# Reshaping a nanobody against a PAS domain protein

An isoleucine on a target helix lay among a tyrosine, a leucine and a tryptophan of the starting nanobody, with charged neighbours close by. The target was a PAS domain-containing protein from an unclassified Leptolyngbya. All structures and binding effects here were computed, not measured.

Target sequence: MMRIFAFLERDAILQQLIEGVIVTDVKGRITFVNDAASRLHGVAKLDVLPEDYSEMYHLYTEEGHPYPAAELPLSRAVLKDEVVKEARWRIRRSDGTEILVEGNARPVYDEQGRKIAAVLTLRAL

Starting nanobody: QVQLVESGGGVVQPGRSLRLSCAASGSISNILAMGWYRQAPGKQRELVASILSIVDRINYADSVKGRFTISRDNSKNTMYLQMNSLKPEDTAVYYCYALKLYSDGGYGAGLYAYWGQGTQVTVSS

Predicted structure:
Amino acid sequence: MMRIFAFLERDAILQQLIEGVIVTDVKGRITFVNDAASRLHGVAKLDVLPEDYSEMYHLYTEEGHPYPAAELPLSRAVLKDEVVKEARWRIRRSDGTEILVEGNARPVYDEQGRKIAAVLTLRAL
Amino acid sequence: QVQLVESGGGVVQPGRSLRLSCAASGSISNILAMGWYRQAPGKQRELVASILSIVDRINYADSVKGRFTISRDNSKNTMYLQMNSLKPEDTAVYYCYALKLYSDGGYGAGLYAYWGQGTQVTVSS
């Protein structure tokens, strides 16, 4: 019951969320980007590792500098086990527009305390 | 595994209020989102309200905004939907849902949706 409904219903729920959601595996490889996150970035590239997040998703500090990949909230969550709340950064889209976003990131653990994923949520400000 | 139990449905006259409850039990860690869907006869399921748990961000469908309020009591693992100024078009079966991250038996992560059994809300003269 759980697996049959989870696959189809999961995608419907995630696609209807207003907030952007990005999920990674334990190494930080991006495995899921919902429609909201795709619209915010103008891209939805999977299989991106933490060292490439900033370049592949066009991420900048609030001051307009390329965001150091290791300091990104999702990088900190997946690589350093940090819970990052209310971080802000800029996204430059390929059409030349730039937006300011606010996001939160955290690692996810199974019942045995093993890290299984990291998740980033974000919204436009 | 997560179990969700809805309660509080019933038959009411237009303009009246109802409060739905959704009690969560079982393995309730790593829930990314919770919320309410509804399904009226002959229609597709419609997202009513959601809480994105990592940030406690609340979103409502336009059709219920200003009339419905979602909330959560973490001490009771219970989510509520306060439905005010009910209209005949609010008649539906209301389902609570939860999205949970957990391991699929390897180092990968799965997203699974869990649903309650539904509670009937009928708004009629």
């Amino acid at each position: 019951m759980m697996r049959i409904f989870a696959f189809l219903e999961r995608d419907a729920i995630l696609q209807q969320l207003i907030e952007g959601v990005i999920v990674t595996d334990v190494k930080g490889r991006i495995t899921f980007v919902n429609d909201a996150a795709s619209r915010l970035h103008g891209v939805a590239k999977l299989d991106v590792l933490p060292e490439d997040y900033s370049e592949m998703y066009h991420l900048y500090t609030e001051e307009g500098h390329p965001y150091p990949a290791a300091e990104l909230p999702l990088s900190r969550a997946v690589l350093k086990d940090e819970v990052v709340k209310e971080a802000r950064w800029r996204i430059r889209r390929s059409d030349g527009t730039e937006i300011l976003v606010e996001g939160n990131a955290r690692p996810v653990y199974d019942e045995q305390g093993r890290k299984i994923a990291a998740v980033l949520t974000l919204r436009a400000l | 595994q997560v179990q969700l139990v809805e309660s509080g449905g019933g038959v009411v006259q237009p303009g009246r209020s109802l409060r739905l409850s959704c009690a969560a039990s079982g393995s309730i860690s790593n829930i990314l989102a919770m919320g309410w869907y509804r399904q009226a006869p002959g229609k597709q399921r419609e997202l009513v309200a959601s809480i994105l748990s990592i940030v406690d961000r609340i979103n409502y469908a336009d059709s219920v905004k200003g009339r419905f309020t979602i909330s959560r009591d973490n001490s009771k693992n219970t989510m509520y939907l306060q439905m005010n100024s009910l209209k005949p078009e609010d008649t539906a079966v209301y389902y609570c849902y939860a999205l949970k991250l957990y391991s699929d038996g390897g180092y990968g992560a799965g997203l699974y949706a869990y649903w309650g059994q539904g509670t009937q809300v009928t708004v009629s003269s």

Numbering runs sequentially along each chain, without an antibody scheme. Each mutant was made from the best nanobody so far, called the current lead.

## 1. Leucine 111 to threonine

Leu111, in the binding loop CDR3, rested against target Arg10 and Leu14. With threonine, predicted binding stayed put. Thr111 gave up Leu14 but hydrogen-bonded to Arg10, perhaps an even trade.

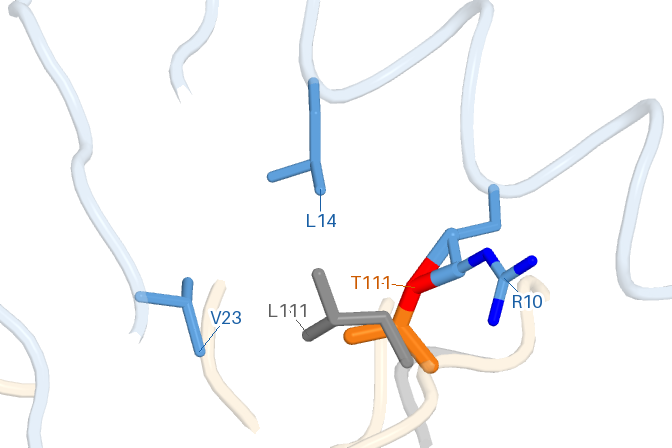
Leucine 111 (gray) to threonine (orange), with target Arg10, Leu14 and Val23 in blue. These views use one predicted model apiece and draw its polar contacts as dashes; a bond that most other predictions lack is treated as absent in the text.

## 2. Aspartate 104 to glutamate

Asp104 in CDR3 had no stable partner on the target. The glutamate mutant was predicted to keep the affinity of the current lead. The longer acid found no partner either.

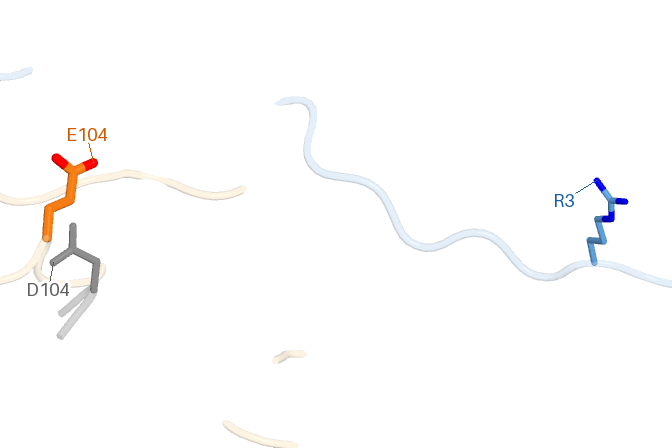
Aspartate 104 to glutamate, with target Arg3.

## 3. Leucine 111 to glutamine

A polar amide replaced the leucine beside target Arg10 and Leu14. The computed effect on binding was negligible. Gln111 still touched Leu14, and losing the Arg10 contact apparently cost little.

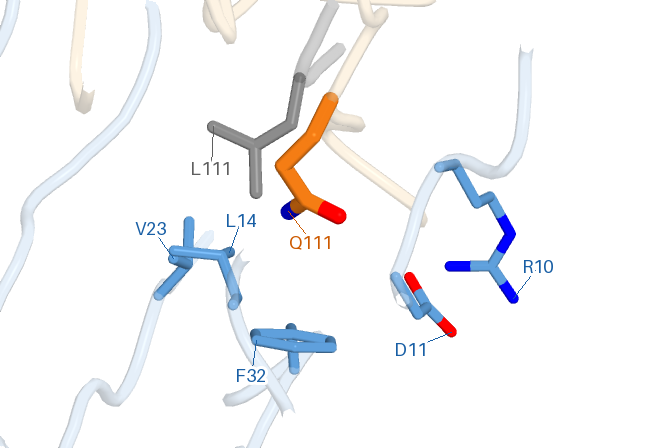
Leucine 111 to glutamine, with target Arg10, Asp11 and Leu14.

## 4. Valine 55 to asparagine

Val55 in CDR2 leaned on target Asn104. Modelled binding held steady with asparagine. Asn55 kept that contact and hydrogen-bonded to target Glu19 and Thr121. Polar groups must shed water to form such bonds, which may have cancelled the benefit.

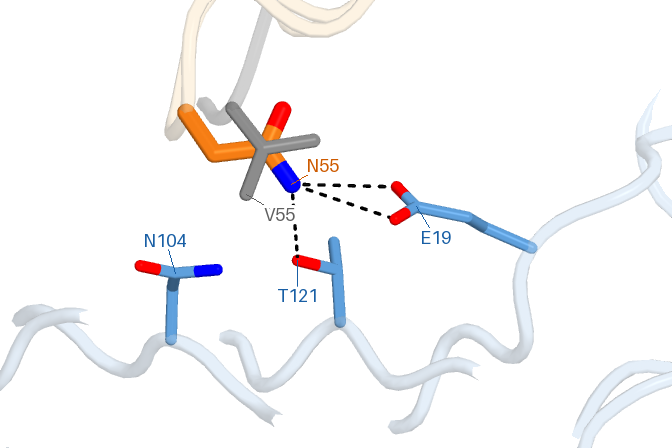
Valine 55 to asparagine, with target Glu19, Asn104 and Thr121.

## 5. Aspartate 104 to serine

This change removed the charge from binder Asp104, which lacked lasting target contacts. The mutant was expected to match the current lead in affinity. Ser104 also stayed unengaged, suggesting that the charge mattered little.

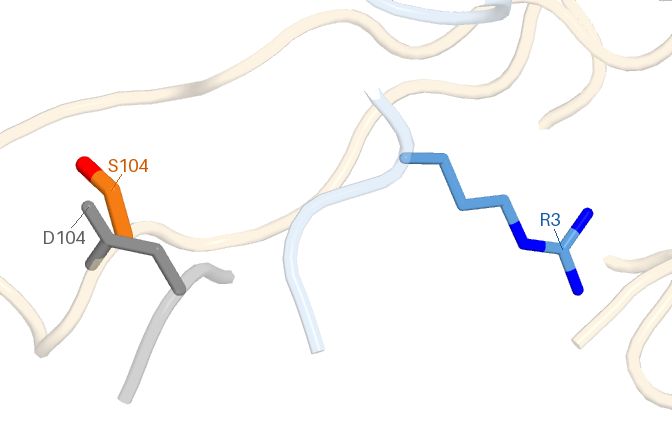
Aspartate 104 to serine, with target Arg3.

## 6. Glycine 108 to alanine

Gly108 in CDR3 made no persistent contact with the target. Alanine brought no clear shift in predicted binding. It made none either, and the loop seemed to accommodate the added methyl group.

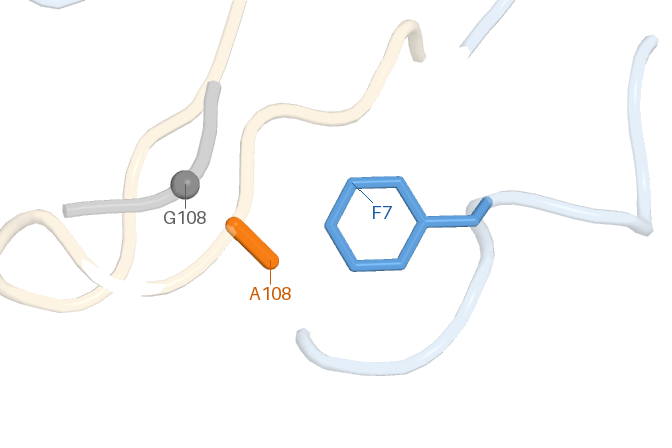
Glycine 108 to alanine, with target Phe7.

## 7. Tyrosine 102 to phenylalanine

Tyr102 in CDR3 only grazed target Ile116. Without its hydroxyl, computed binding remained where it was. Phe102 brushed target Arg3 instead, so both rings appeared peripheral.

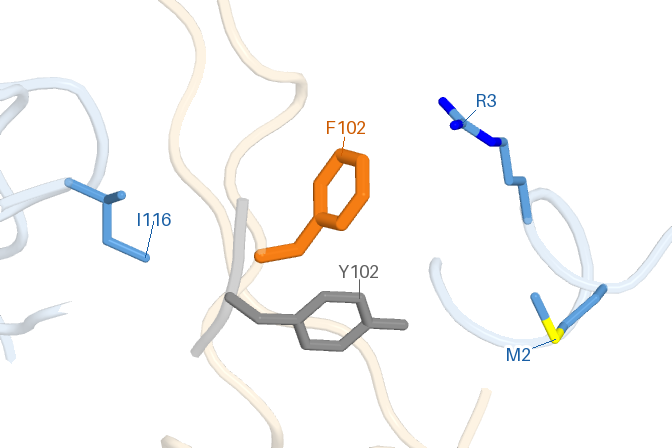
Tyrosine 102 to phenylalanine, with target Met2, Arg3 and Ile116.

## 8. Aspartate 104 to threonine

A branched, neutral side chain replaced the binder's unengaged Asp104. The mutant retained the predicted affinity of the current lead. Like glutamate and serine, threonine formed no steady contact, so this position probably lay outside the working interface.

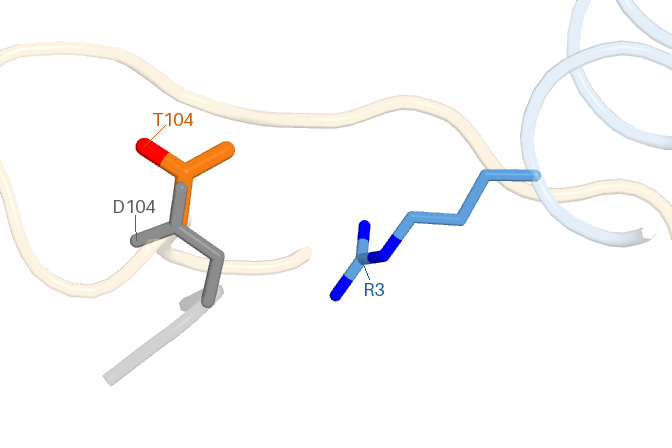
Aspartate 104 to threonine, with target Arg3.

## 9. Alanine 109 to serine

Ala109 in CDR3 lightly touched target Ile116 and Ala117. The modelled difference in binding was negligible. Ser109 hydrogen-bonded to the backbone of Ile116, possibly just replacing a bond to water.

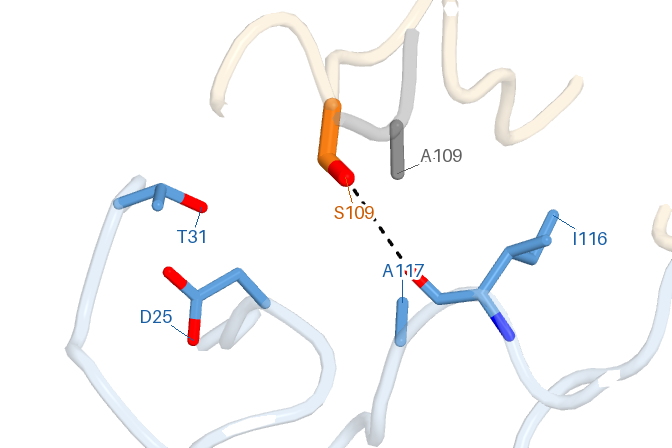
Alanine 109 to serine, with target Ile116 and Ala117.

## 10. Leucine 32 to isoleucine

Leu32 in CDR1 skimmed target Val119. Predicted binding stayed level with isoleucine. Ile32 had no steady contact, but there had probably been little to lose. The starting nanobody remained the current lead.

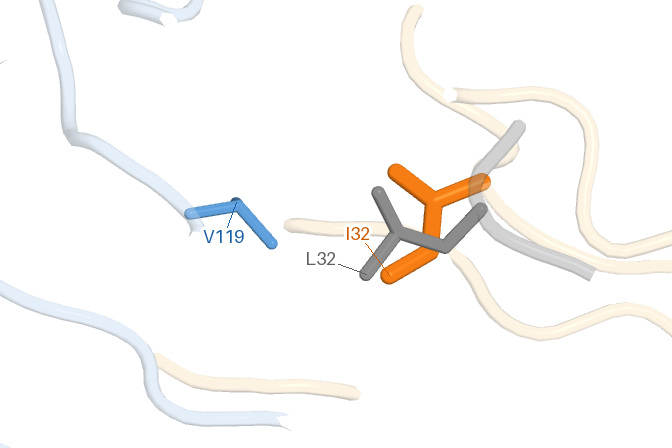
Leucine 32 to isoleucine, with target Val119.

## 11. Leucine 111 to arginine

A long, positive side chain replaced the leucine that touched target Arg10 and Leu14. This mutant was predicted to gain affinity, and it became the current lead.

Arg111 formed a salt bridge with target Asp11 and lay against target Phe32, despite the like charge of Arg10 nearby. Elsewhere, binder Leu32 met target Leu14, and binder Ala33 and Leu47 met target Ile13, while binder Asn30 and Asn59 lost contacts. Neither threonine nor glutamine had helped, so the likely advantage was a positive charge with enough reach for Asp11.

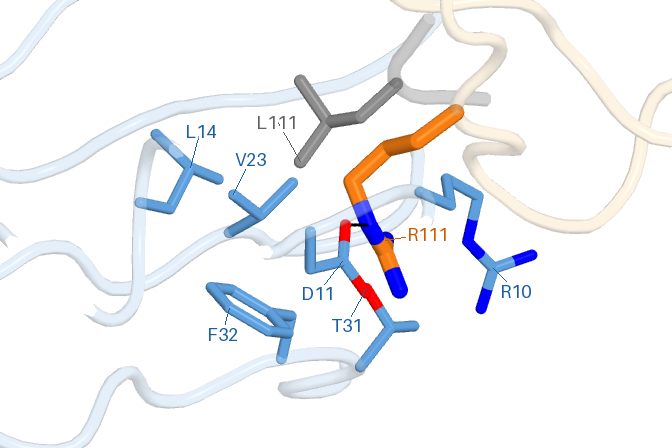
Leucine 111 to arginine, with target Arg10, Asp11 and Phe32.

## 12. Glycine 35 to tyrosine

Binder Gly35 was in marginal contact with target Ile13. The computed result was a large decrease in binding. No reliable arrangement of the complex emerged, so the cause was uncertain, but a bulky ring may have filled space that the target helix needed.

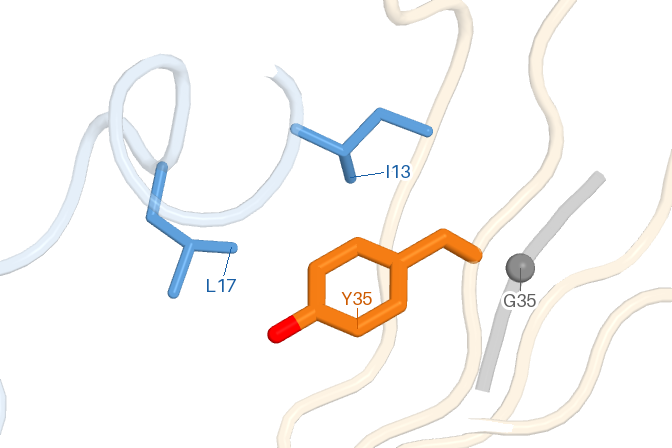
Glycine 35 to tyrosine, with target Ile13 and Leu17.

## 13. Alanine 33 to isoleucine

Ala33 in CDR1 sat against target Ile13. With isoleucine, predicted binding hardly moved. Ile33 reached target Leu14 and Leu17 as well, but binder Ser50 and Leu99 lost Ile13, and binder Leu52 lost Leu17. The extra bulk seemed merely to redistribute the packing.

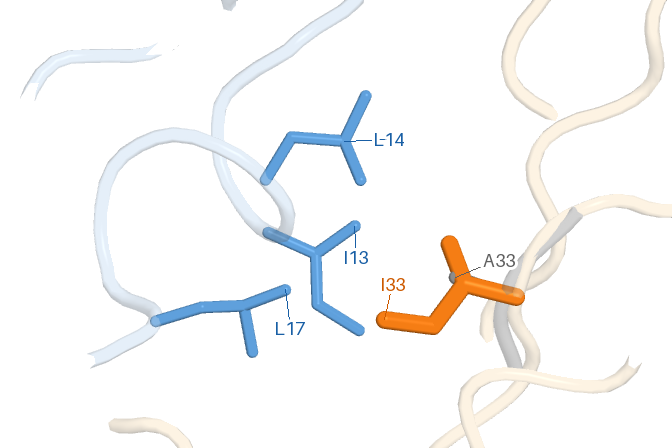
Alanine 33 to isoleucine, with target Ile13, Leu14 and Leu17.

## 14. Leucine 99 to arginine

Leu99 in CDR3 nestled among target Arg10, Ile13 and Leu14. The arginine mutant was predicted to lose a great deal of affinity. It could not be placed on the target with confidence. Burying a charge against hydrophobic residues, beside another arginine, was a plausible cause.

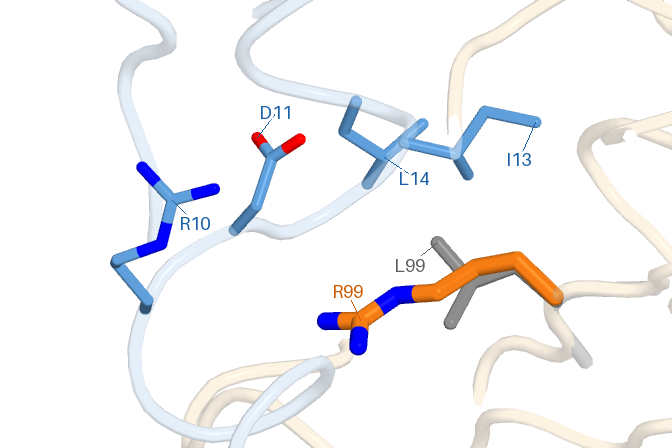
Leucine 99 to arginine, with target Arg10, Ile13 and Leu14.

## 15. Serine 27 to aspartate

Ser27 in CDR1 hydrogen-bonded to target Glu111. Aspartate made no appreciable difference to computed binding. Asp27 still touched Glu111, now as a like charge, and binder Lys100 lost its salt bridge to that residue. These polar contacts apparently contributed little.

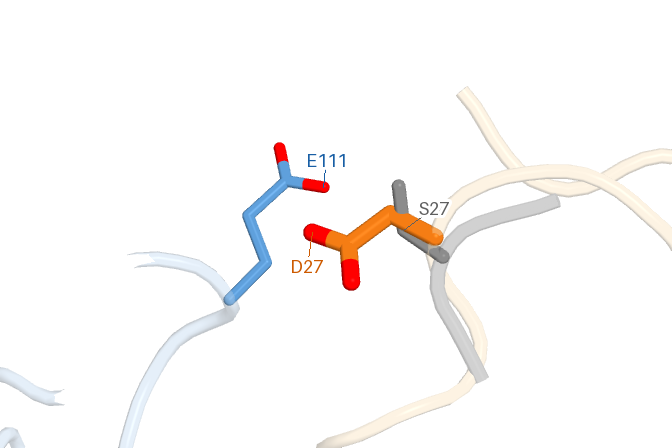
Serine 27 to aspartate, with target Glu111.

## 16. Tyrosine 97 to alanine

Tyr97, at the base of CDR3, pressed on target Ile13 and hydrogen-bonded to the backbone of target Arg10. With alanine, predicted binding went down. Ala97 scarcely reached Ile13, and binder Leu47 and Ser50 lost it too, suggesting a gap in the hydrophobic packing.

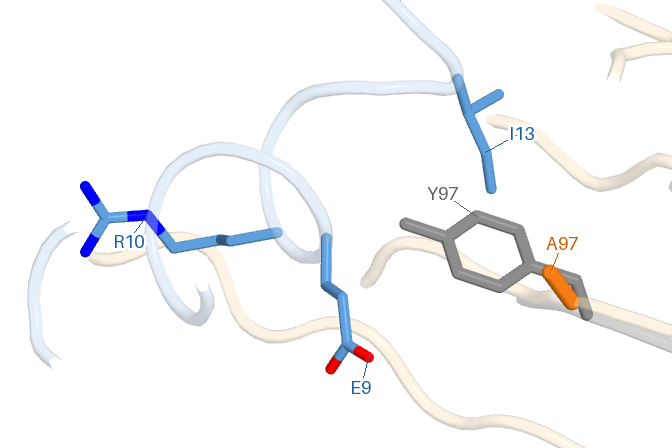
Tyrosine 97 to alanine, with target Glu9, Arg10 and Ile13.

## 17. Tyrosine 97 to methionine

A flexible, nonpolar chain replaced the same tyrosine beside target Ile13 and Arg10. The mutant was expected to gain affinity, and it became the current lead, with Arg111 retained.

Met97 kept the Ile13 contact without the hydrogen bond. In the binder framework, Tyr37 now touched target Glu9, Arg45 formed a salt bridge with it, and Leu47 reached target Ala12. Taken with the alanine result, this suggested that covering Ile13 mattered more than the bond, and that a slimmer chain let the helix settle better.

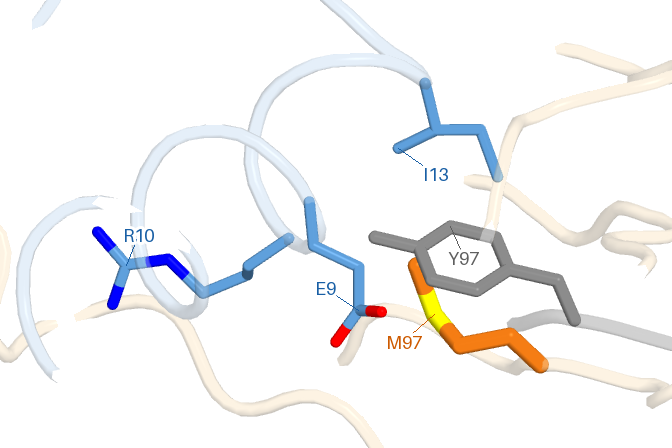
Tyrosine 97 to methionine, with target Glu9, Arg10 and Ile13.

## 18. Alanine 113 to aspartate

Ala113 in CDR3 lay against target Arg10. The modelled effect was a steep drop in binding. Asp113 still touched Arg10 but formed no salt bridge, while binder Tyr37 lost target Glu9 and binder Leu47 lost target Ala12. An unpaired, partly buried charge may have unseated the helix.

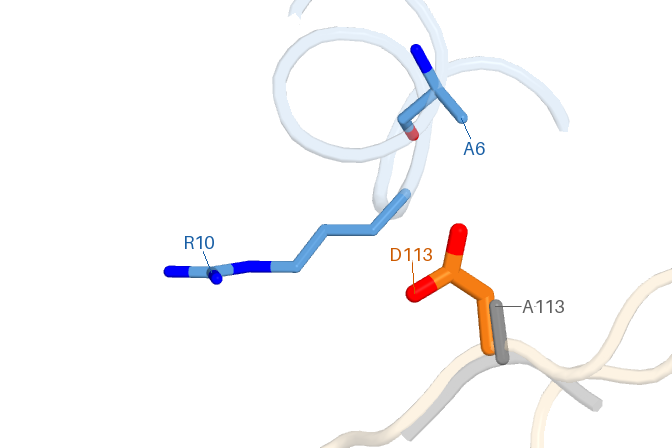
Alanine 113 to aspartate, with target Ala6 and Arg10.

## What this target wants from a binder

The best design combined leucine 111 to arginine with tyrosine 97 to methionine. It was predicted to bind far better than the starting nanobody, through a confidently modelled interface.

Final sequence: QVQLVESGGGVVQPGRSLRLSCAASGSISNILAMGWYRQAPGKQRELVASILSIVDRINYADSVKGRFTISRDNSKNTMYLQMNSLKPEDTAVYYCMALKLYSDGGYGAGRYAYWGQGTQVTVSS

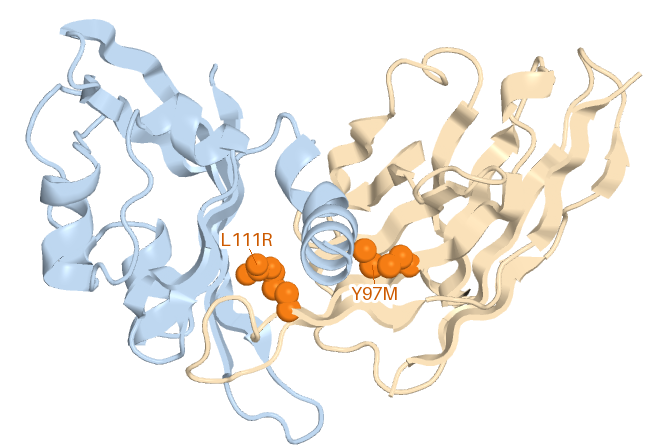
The final complex, with the target pale blue, the binder pale orange, and the changed side chains Met97 and Arg111 as orange spheres.

The predictions favored a hydrophobic cradle for target Ile13 and Leu14: leucine at binder position 99 and a substantial but flexible nonpolar chain at 97, supported by binder Leu32, Ala33 and Leu47. At the rim they favored a long, positive side chain at 111, reaching target Asp11. The best design also held target Glu9 with framework Tyr37 and Arg45, while CDR2 covered the surface around target Glu19 and Thr121.

The predictions argued against a bulky ring at binder position 35, a positive charge at 99, an acid at 113 and a very short side chain at 97. They gave no reward for extra hydrogen bonds at 55 or 109, or for the changes tried at the loosely engaged positions 102, 104 and 108.